User: How can a small helical binder cover a greasy protein surface while also suiting the charges around it? My target is a tail assembly chaperone, or possibly one domain of it.

Target: MTELTPVDQFEAVTVKAPVKLTKAQKEFFGKFSSNAVENILGPVLEFKGVEITAEQVSNVVATLDLTELTNAIGRAFLERVDFKTLVKVDKFMKGEEFTSVVLASSEVNALVQSELVQIVAPLIPHDPEEAPAEPDEATLADLAS

Starting minibinder: SRVRAYFAESMSNIVDRGGKISDEEVARIANRLLELGKETGREKEAVSFVRALFQYAMIAALQ

In silico complex, binder last:
């Protein structure tokens, strides 16, 4: 009888915050940090009318010293989540599997949206509260679109 | 592209109000990106912005 208690292991990891990242962890969270900065900087500059290419944004970010941000992100994640789990999630999100699932979900939703709403709508409380009674047919149709 | 323009506006608005975002707002922006991707034939671009949005939301949740 082997019993697995991931919650106990997770809580123990959460209590022990690593002060120093390993080489692999520094590499992982370093890319995580630079991607995060890139994904904010590029769009914000573009919206504000600054002409800049994706390559130029990447080059600017490459000149930044992100060591403190990398350590802060790494420490915060590792206090909450096992490193192997983060690597698996990151690999999935960058892979074709993520793209395929997201695109499939969009198509599935487009095909079955009204039927899903019709199943759920009768389960939503209506009478006891005056405010929720407001979901009229027009509002539900809007959501189903 | 309309997908890119919407993402740029969404990220700029998030930053302008201090960087906070709820799970509901994440889902709403993600769904709109995917709708625009389908309408314009730029589904892969839309998915890349959804990925970036989720990465941002993961960092925001650490606060």
């Amino acid at each position: 009888m082997t019993e697995l208690t991931p919650v106990d292991q997770f809580e123990a990891v959460t209590v022990k915050a690593p002060v120093k990242l390993t080489k692999a962890q520094k590499e992982f969270f370093g890319k995580f940090s630079s991607n995060a900065v890139e994904n904010i900087l590029g769009p914000v500059l573009e919206f504000k009318g600054v002409e800049i290419t994706a390559e130029q944004v990447s080059n600017v970010v490459a000149t930044l010293d992100l060591t403190e941000l990398t350590n802060a992100i790494g420490r915060a994640f590792l206090e909450r989540v096992d490193f192997k789990t983060l690597v698996k999630v990151d690999k999935f999100m960058k892979g074709e599997e993520f793209t395929s699932v997201v695109l499939a979900s969009s198509e599935v939703n487009a095909l079955v949206q009204s039927e899903l709403v019709q199943i759920v709508a009768p389960l939503i409380p209506h009478d006891p509260e005056e405010a929720p009674a407001e979901p009229d047919e027009a509002t539900l149709a809007d959501l189903a679109s | 592209s309309r997908v890119r323009a919407y993402f740029a506006e969404s990220m700029s608005n998030i930053v302008d109000r201090g960087g906070k975002i709820s799970d509901e707002e994440v889902a709403r922006i993600a769904n709109r990106l995917l709708e625009l991707g389908k309408e314009t034939g730029r589904e892969k671009e839309a998915v890349s912005f959804v990925r970036a949005l989720f990465q941002y939301a993961m960092i925001a949740a650490l606060q």

Expert: In general, it needs nonpolar side chains that fit the surface, bordered by compatible polar ones. The structures here are predicted, and every verdict on binding is computed from them rather than measured.

Binder helix 1 lies along target P43, V44 and F47, helix 2 meets target V102, S106 and E107, and helix 3 covers target F32, I73, F77, M93 and F98. Each variant adds binder mutations to the parent, meaning the best design so far.

User: What happens with A8S and I59L?

Expert: The pair is predicted to be advantageous, giving a new parent. S8 keeps alanine's contact with target P43 and also reaches target E46. L59 meets target F32 and I73 as isoleucine does, though its different branching may fit better. Either mutation could be responsible.

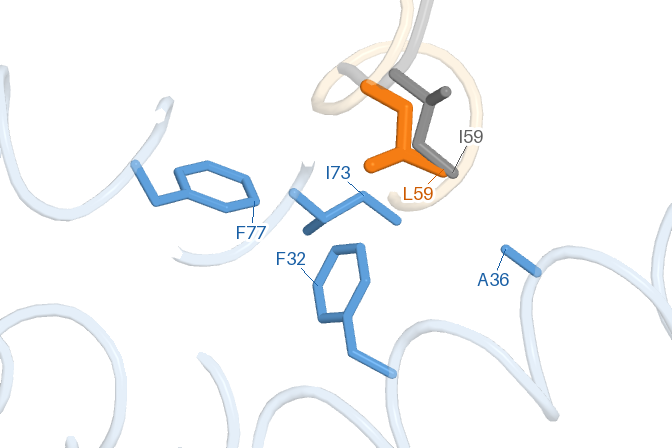
Binder I59L is shown with target F32, A36, I73 and F77, with the old side chain gray, the new one orange and target residues blue. Each close-up shows one of several predicted models, with close polar atoms joined by dashes; some don't hold up in repeat predictions, and the text doesn't count them.

User: How about R4M, A52L and L62N?

Expert: The calculation strongly disfavors them, and the binder has no reliable placement. In the parent, R4 forms a salt bridge with target E46, A52 sits against target N39, and L62 covers target A76, F77 and R80. Lost charge pairing, crowding and lost nonpolar surface are all plausible causes.

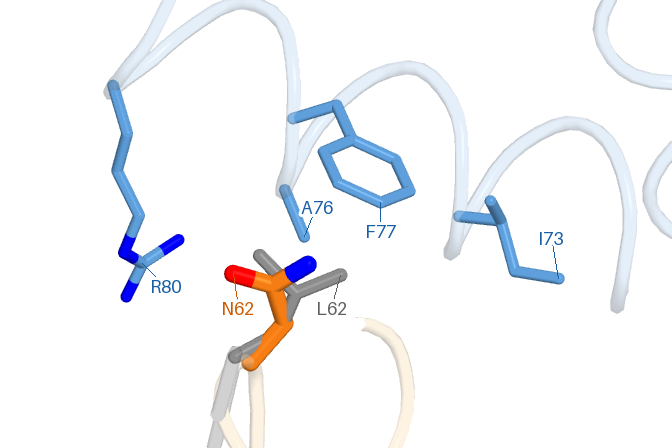
Binder L62N is shown with target I73, A76, F77 and R80.

User: And E43M with V50L?

Expert: This variant is predicted to be harmful. M43 keeps the contact with target L103, and L50 meets target V102 more fully than valine does. However, binder R51 loses target F98, and binder M58 shifts from target F77 to F32, suggesting disturbed packing along helix 3.

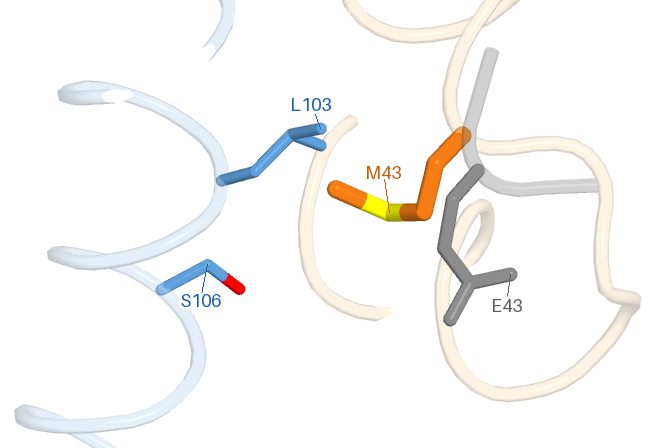
Binder E43M appears beside target L103 and S106.

User: What do S12A and L62A do?

Expert: They are predicted to be damaging. A12 retains serine's contacts with target V44 and F47, but A62 only grazes target R80 and gives up target A76 and F77. Shortening the leucine is the more visible loss, although its effect is not isolated.

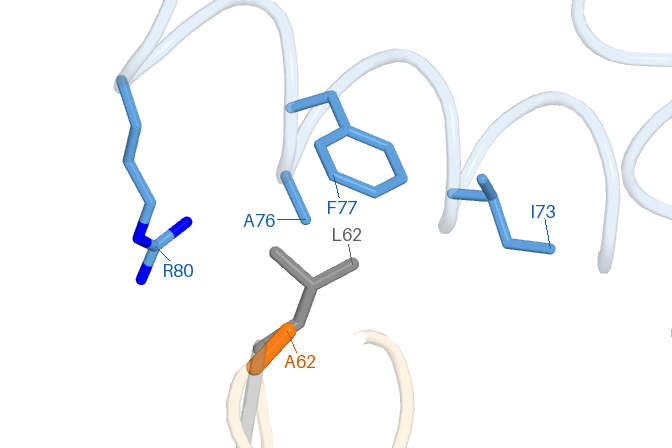
Binder L62A is drawn with target I73, A76, F77 and R80.

User: How do D16Y and L59M fare?

Expert: The calculation disfavors the pair. Binder D16 has only a glancing contact with target K48, and tyrosine finds no lasting partner. M59 rests against target A36 in place of target F32 and I73, so methionine may fill this nonpolar spot less well than leucine.

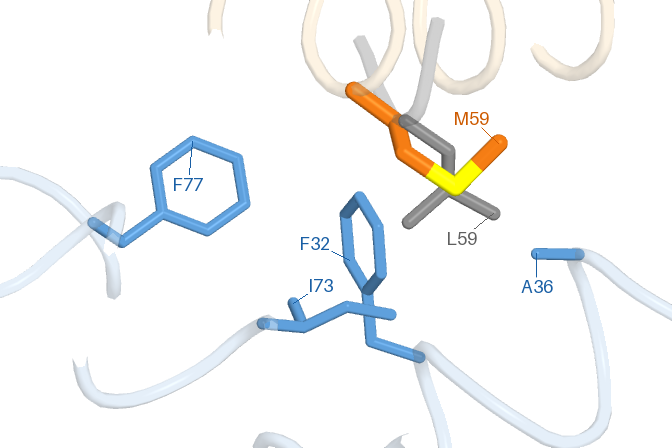
Binder L59M appears with target F32, A36, I73 and F77.

User: What about V15Q and L62E?

Expert: Together they are predicted to be very harmful, and no dependable bound arrangement emerges. The parent's V15 touches target V44, and its L62 lies on target A76, F77 and R80. Both mutations put polar groups against largely nonpolar surface, where shedding water is probably costly.

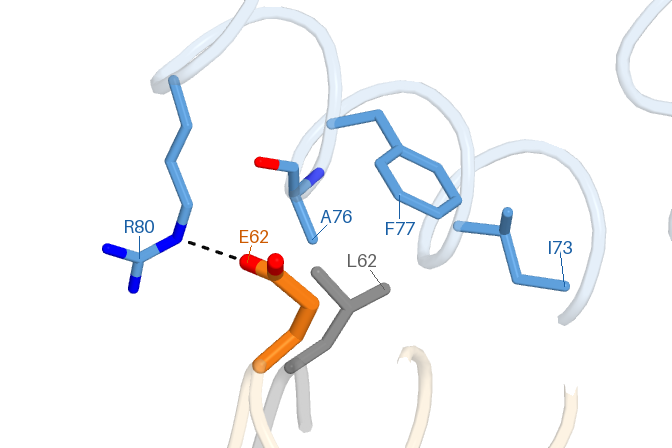
Binder L62E is shown beside target I73, A76, F77 and R80.

User: What follows from V15M and M58W?

Expert: This variant is disfavored by the calculation. M15 keeps target V44 and adds target I40, while W58 keeps target F77 and adds target F32, V89 and M93. The contacts do not explain the result, and touching more residues need not mean fitting better.

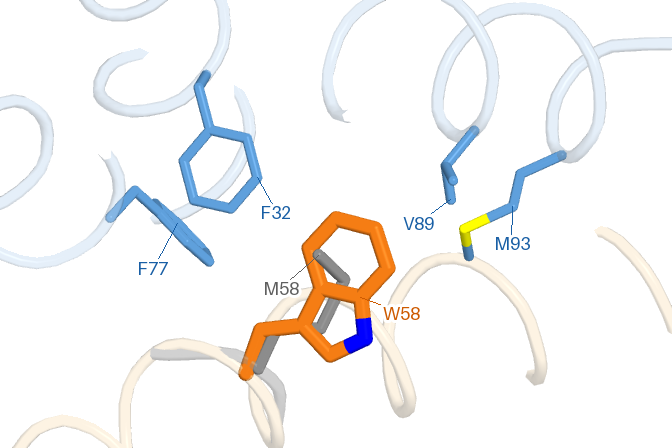
Binder M58W is drawn among target F32, F77, V89 and M93.

User: And K38Y with V47D?

Expert: These are predicted to be severely damaging, leaving the binder's position uncertain. K38Y removes a salt bridge with target E107. V47D puts a carboxylate where valine nestles against target F98, T99 and L103, probably a poor setting for buried charge.

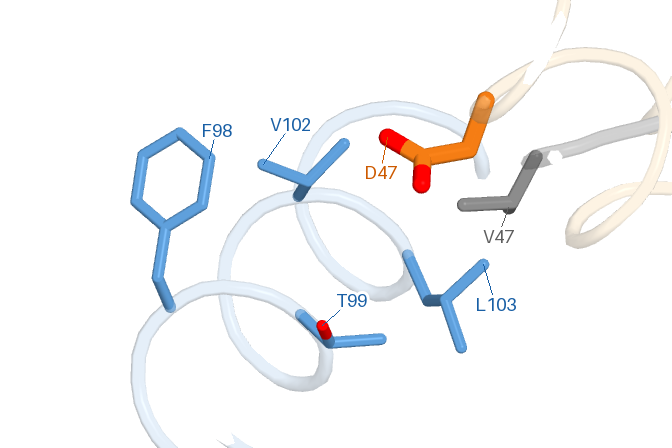
Binder V47D appears with target F98, T99, V102 and L103.

User: What is the result of E9D and M11F?

Expert: The pair is heavily disfavored by the calculation, with no trustworthy complex to inspect. In the parent, E9 lies against target F47 and M11 against target P43. Aspartate may be too short for the first contact, or a rigid ring too bulky for the second.

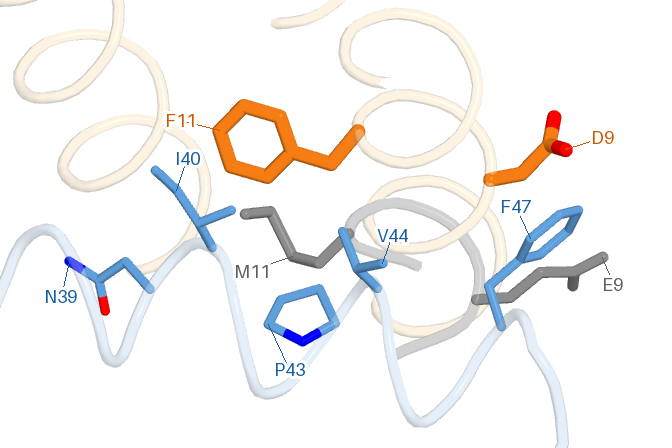
Binder M11F and E9D are shown with target N39, I40, P43, V44 and F47.

User: How about K44L, F54Y and Q55E?

Expert: They are predicted to be helpful, and all three enter the parent. Where Q55 only brushes its neighbors, E55 forms a salt bridge with target K94, though it sits near the like charge of target D90. Y54 preserves the contact with target F98, and L44 touches target T99 less than lysine does. The salt bridge may contribute, but no mutation is isolated.

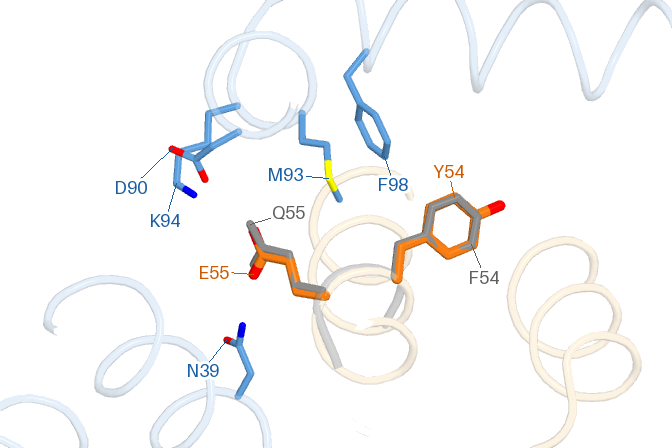
Binder Q55E and F54Y appear with target N39, D90, M93, K94 and F98.

User: What do E9S and R51A do?

Expert: The calculation strongly disfavors them and cannot place the binder reliably. The parent's R51 hydrogen-bonds to the backbone of target M93 and lies against target M93, K94 and F98. Alanine lacks both the donor group and the reach, and E9S may cost the contact with target F47.

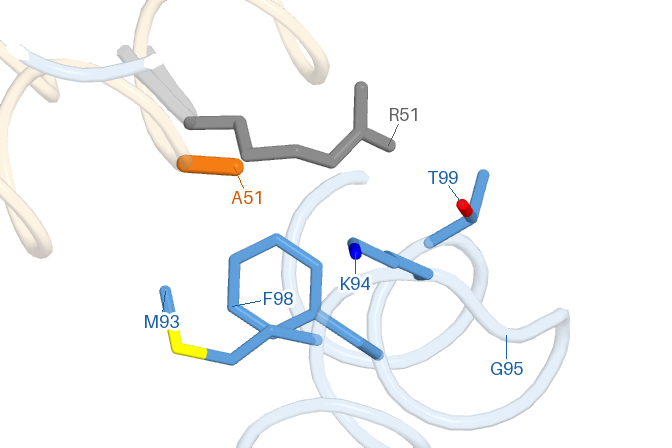
Binder R51A is drawn with target M93, K94, G95, F98 and T99.

User: And S12A, K38E and F49L?

Expert: This combination is predicted to be harmful. A12 still meets target V44 and F47, and binder position 49 makes no consistent target contact before or after. E38 loses lysine's salt bridge with target E107, a plausible cost even though binder S8 gains a hydrogen bond to target E46.

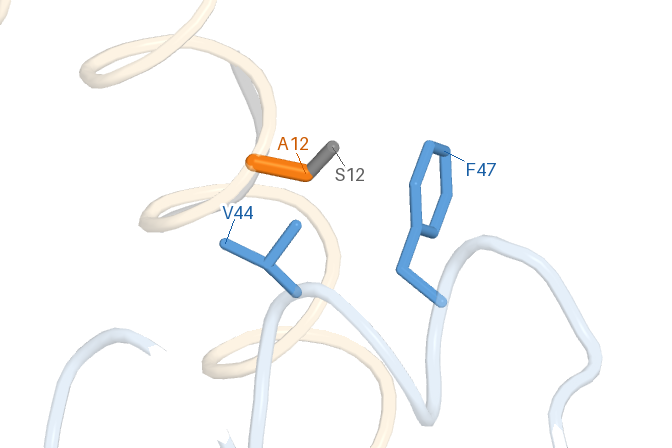
Binder S12A is shown beside target V44 and F47.

User: What about F7D, L34T and R51K?

Expert: The set is sharply disfavored by the calculation, and its contacts are uncertain. F7D and L34T replace nonpolar side chains that rest on target P43 and on target V102 and S106, respectively. K51 keeps the positive charge but may miss arginine's hydrogen bond to the backbone of target M93.

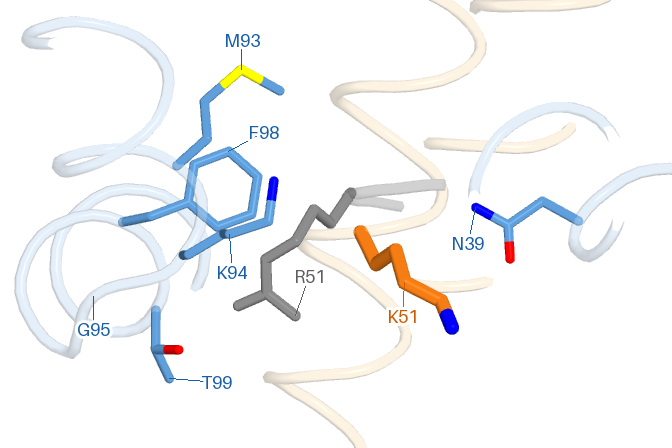
Binder R51K, laid onto the parent's pose, appears with target N39, M93, K94, G95, F98 and T99.

User: How do S12E, L34I and L59F fare?

Expert: They are predicted to be highly damaging. E12 gains a salt bridge with target K48, but both it and binder V15 lose target V44. I34 adds target L103 to leucine's contacts, while F59 keeps target I73 and loses target F32. The lost nonpolar packing may outweigh the additions.

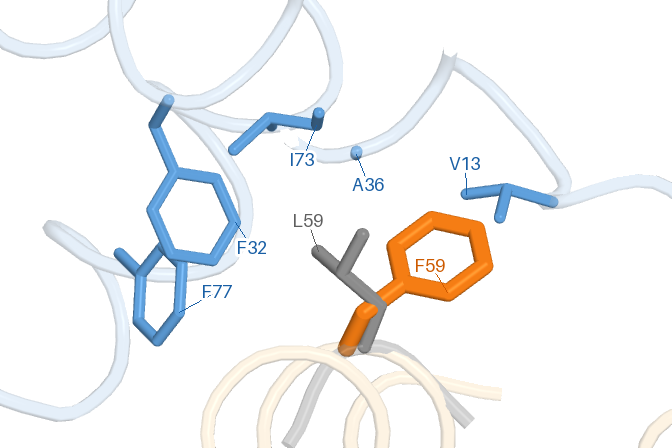
Binder L59F is drawn with target V13, F32, A36, I73 and F77.

User: What happens with R4E, F7L and Y54N?

Expert: This variant is predicted to be very harmful, with no settled position on the target. R4E turns a salt bridge with target E46 into likely repulsion. The other mutations remove aromatic rings that cover target P43 and F98, possibly loosening the fit of binder helices 1 and 3.

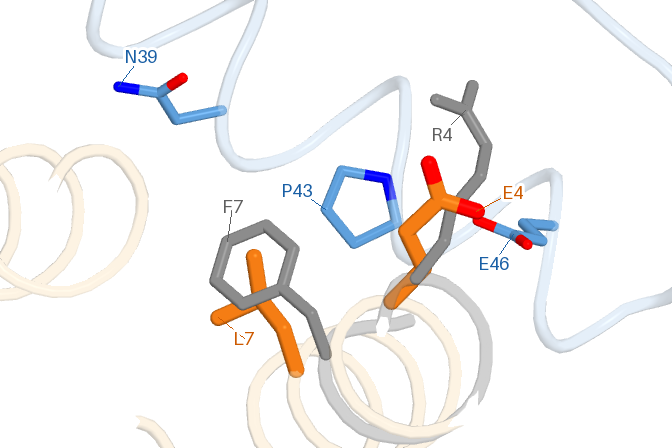
Binder R4E and F7L are shown with target N39, P43 and E46.

User: And T40E with E55Y?

Expert: The calculation favors this variant, which becomes the parent. Y55 gives up the salt bridge with target K94 but lies against target F32 and M93 and hydrogen-bonds to target D90, replacing a like-charge encounter. Binder position 40 has no stable target contact either way, so tyrosine is the likelier contributor, though not an isolated one.

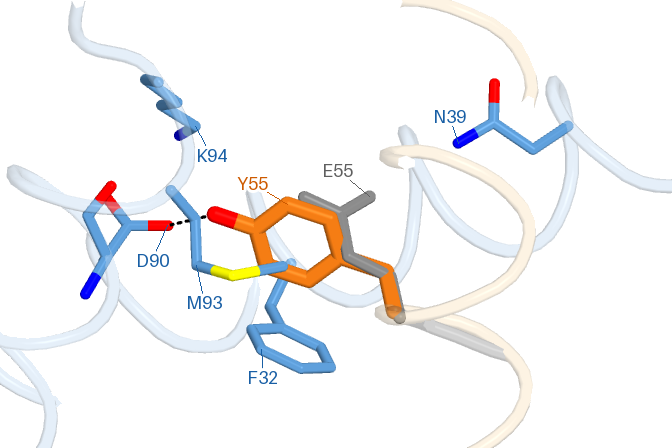
Binder E55Y appears among target F32, N39, D90, M93 and K94.

User: What do Y54F and Y55Q do?

Expert: Restoring these starting residues is predicted to be damaging. F54 still meets target F98, whereas Q55 only skims target F32, D90 and M93 and loses the hydrogen bond. This supports the inference that binder position 55 benefits from tyrosine's ring and polar tip.

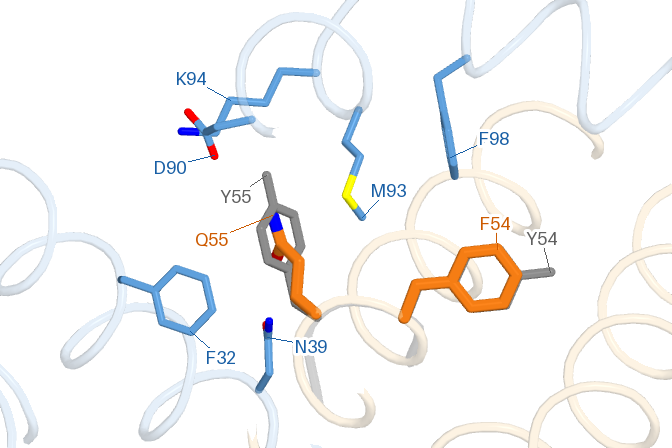
Binder Y55Q and Y54F are drawn with target F32, N39, D90, M93, K94 and F98.

User: How about F7M, L34Y and Y55H?

Expert: The calculation strongly disfavors them and gives no convincing bound structure. M7 removes the ring over target P43, Y34 may crowd target V102 and S106, and H55 may be too short to span target F32, M93 and D90 as tyrosine does.

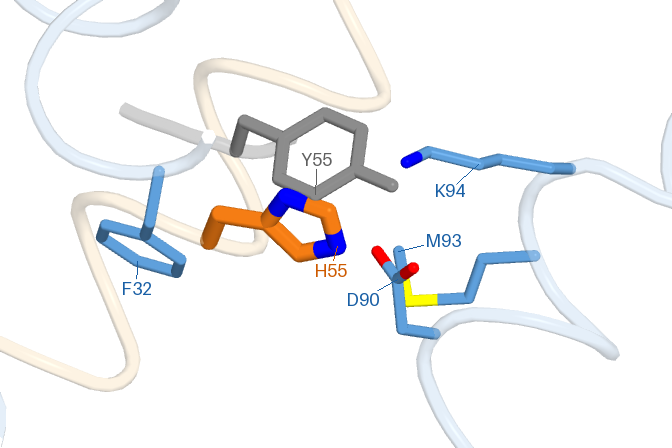
Binder Y55H is shown with target F32, D90, M93 and K94.

User: Which design comes out best overall?

Expert: The one carrying A8S, T40E, K44L, F54Y, Q55Y and I59L is strongly favored over the start by the calculation, and its interface is predicted with confidence.

Final binder: SRVRAYFSESMSNIVDRGGKISDEEVARIANRLLELGKEEGRELEAVSFVRALYYYAMLAALQ

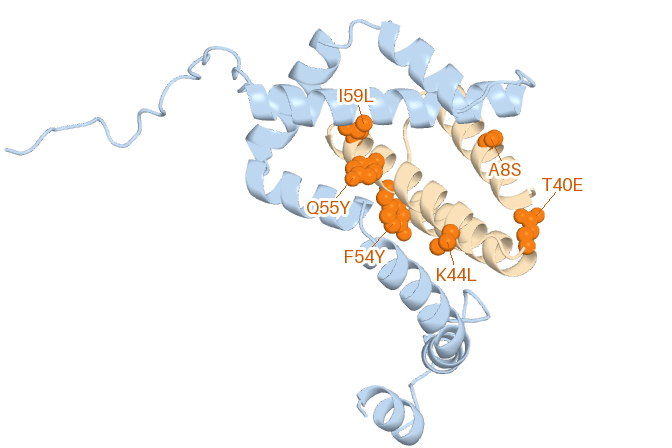
The whole complex shows the target in pale blue, the binder in pale orange, and side chains that differ from the start as orange spheres.

User: What does this target want from a binder?

Expert: The predictions favor closely fitted nonpolar side chains on binder helix 3: V47 against target F98 and L103, M58 against target F77, L59 against target F32 and I73, and L62 against target A76 and F77. They also favor a ring at binder position 54 on target F98, R51 bonding to the backbone of target M93, and Y55 combining packing with a hydrogen bond to target D90.

Elsewhere, the favored designs keep F7 and M11 on target P43, a small residue at position 12 and V15 beside target V44, and L34 on target V102. Positive R4 and K38 pair with target E46 and E107.

Because the mutations come in groups, these preferences are inferences. The predictions argue against reversing those charges, putting polar groups at binder positions 47 or 62, shortening binder R51, and adding bulk merely to touch more of the target.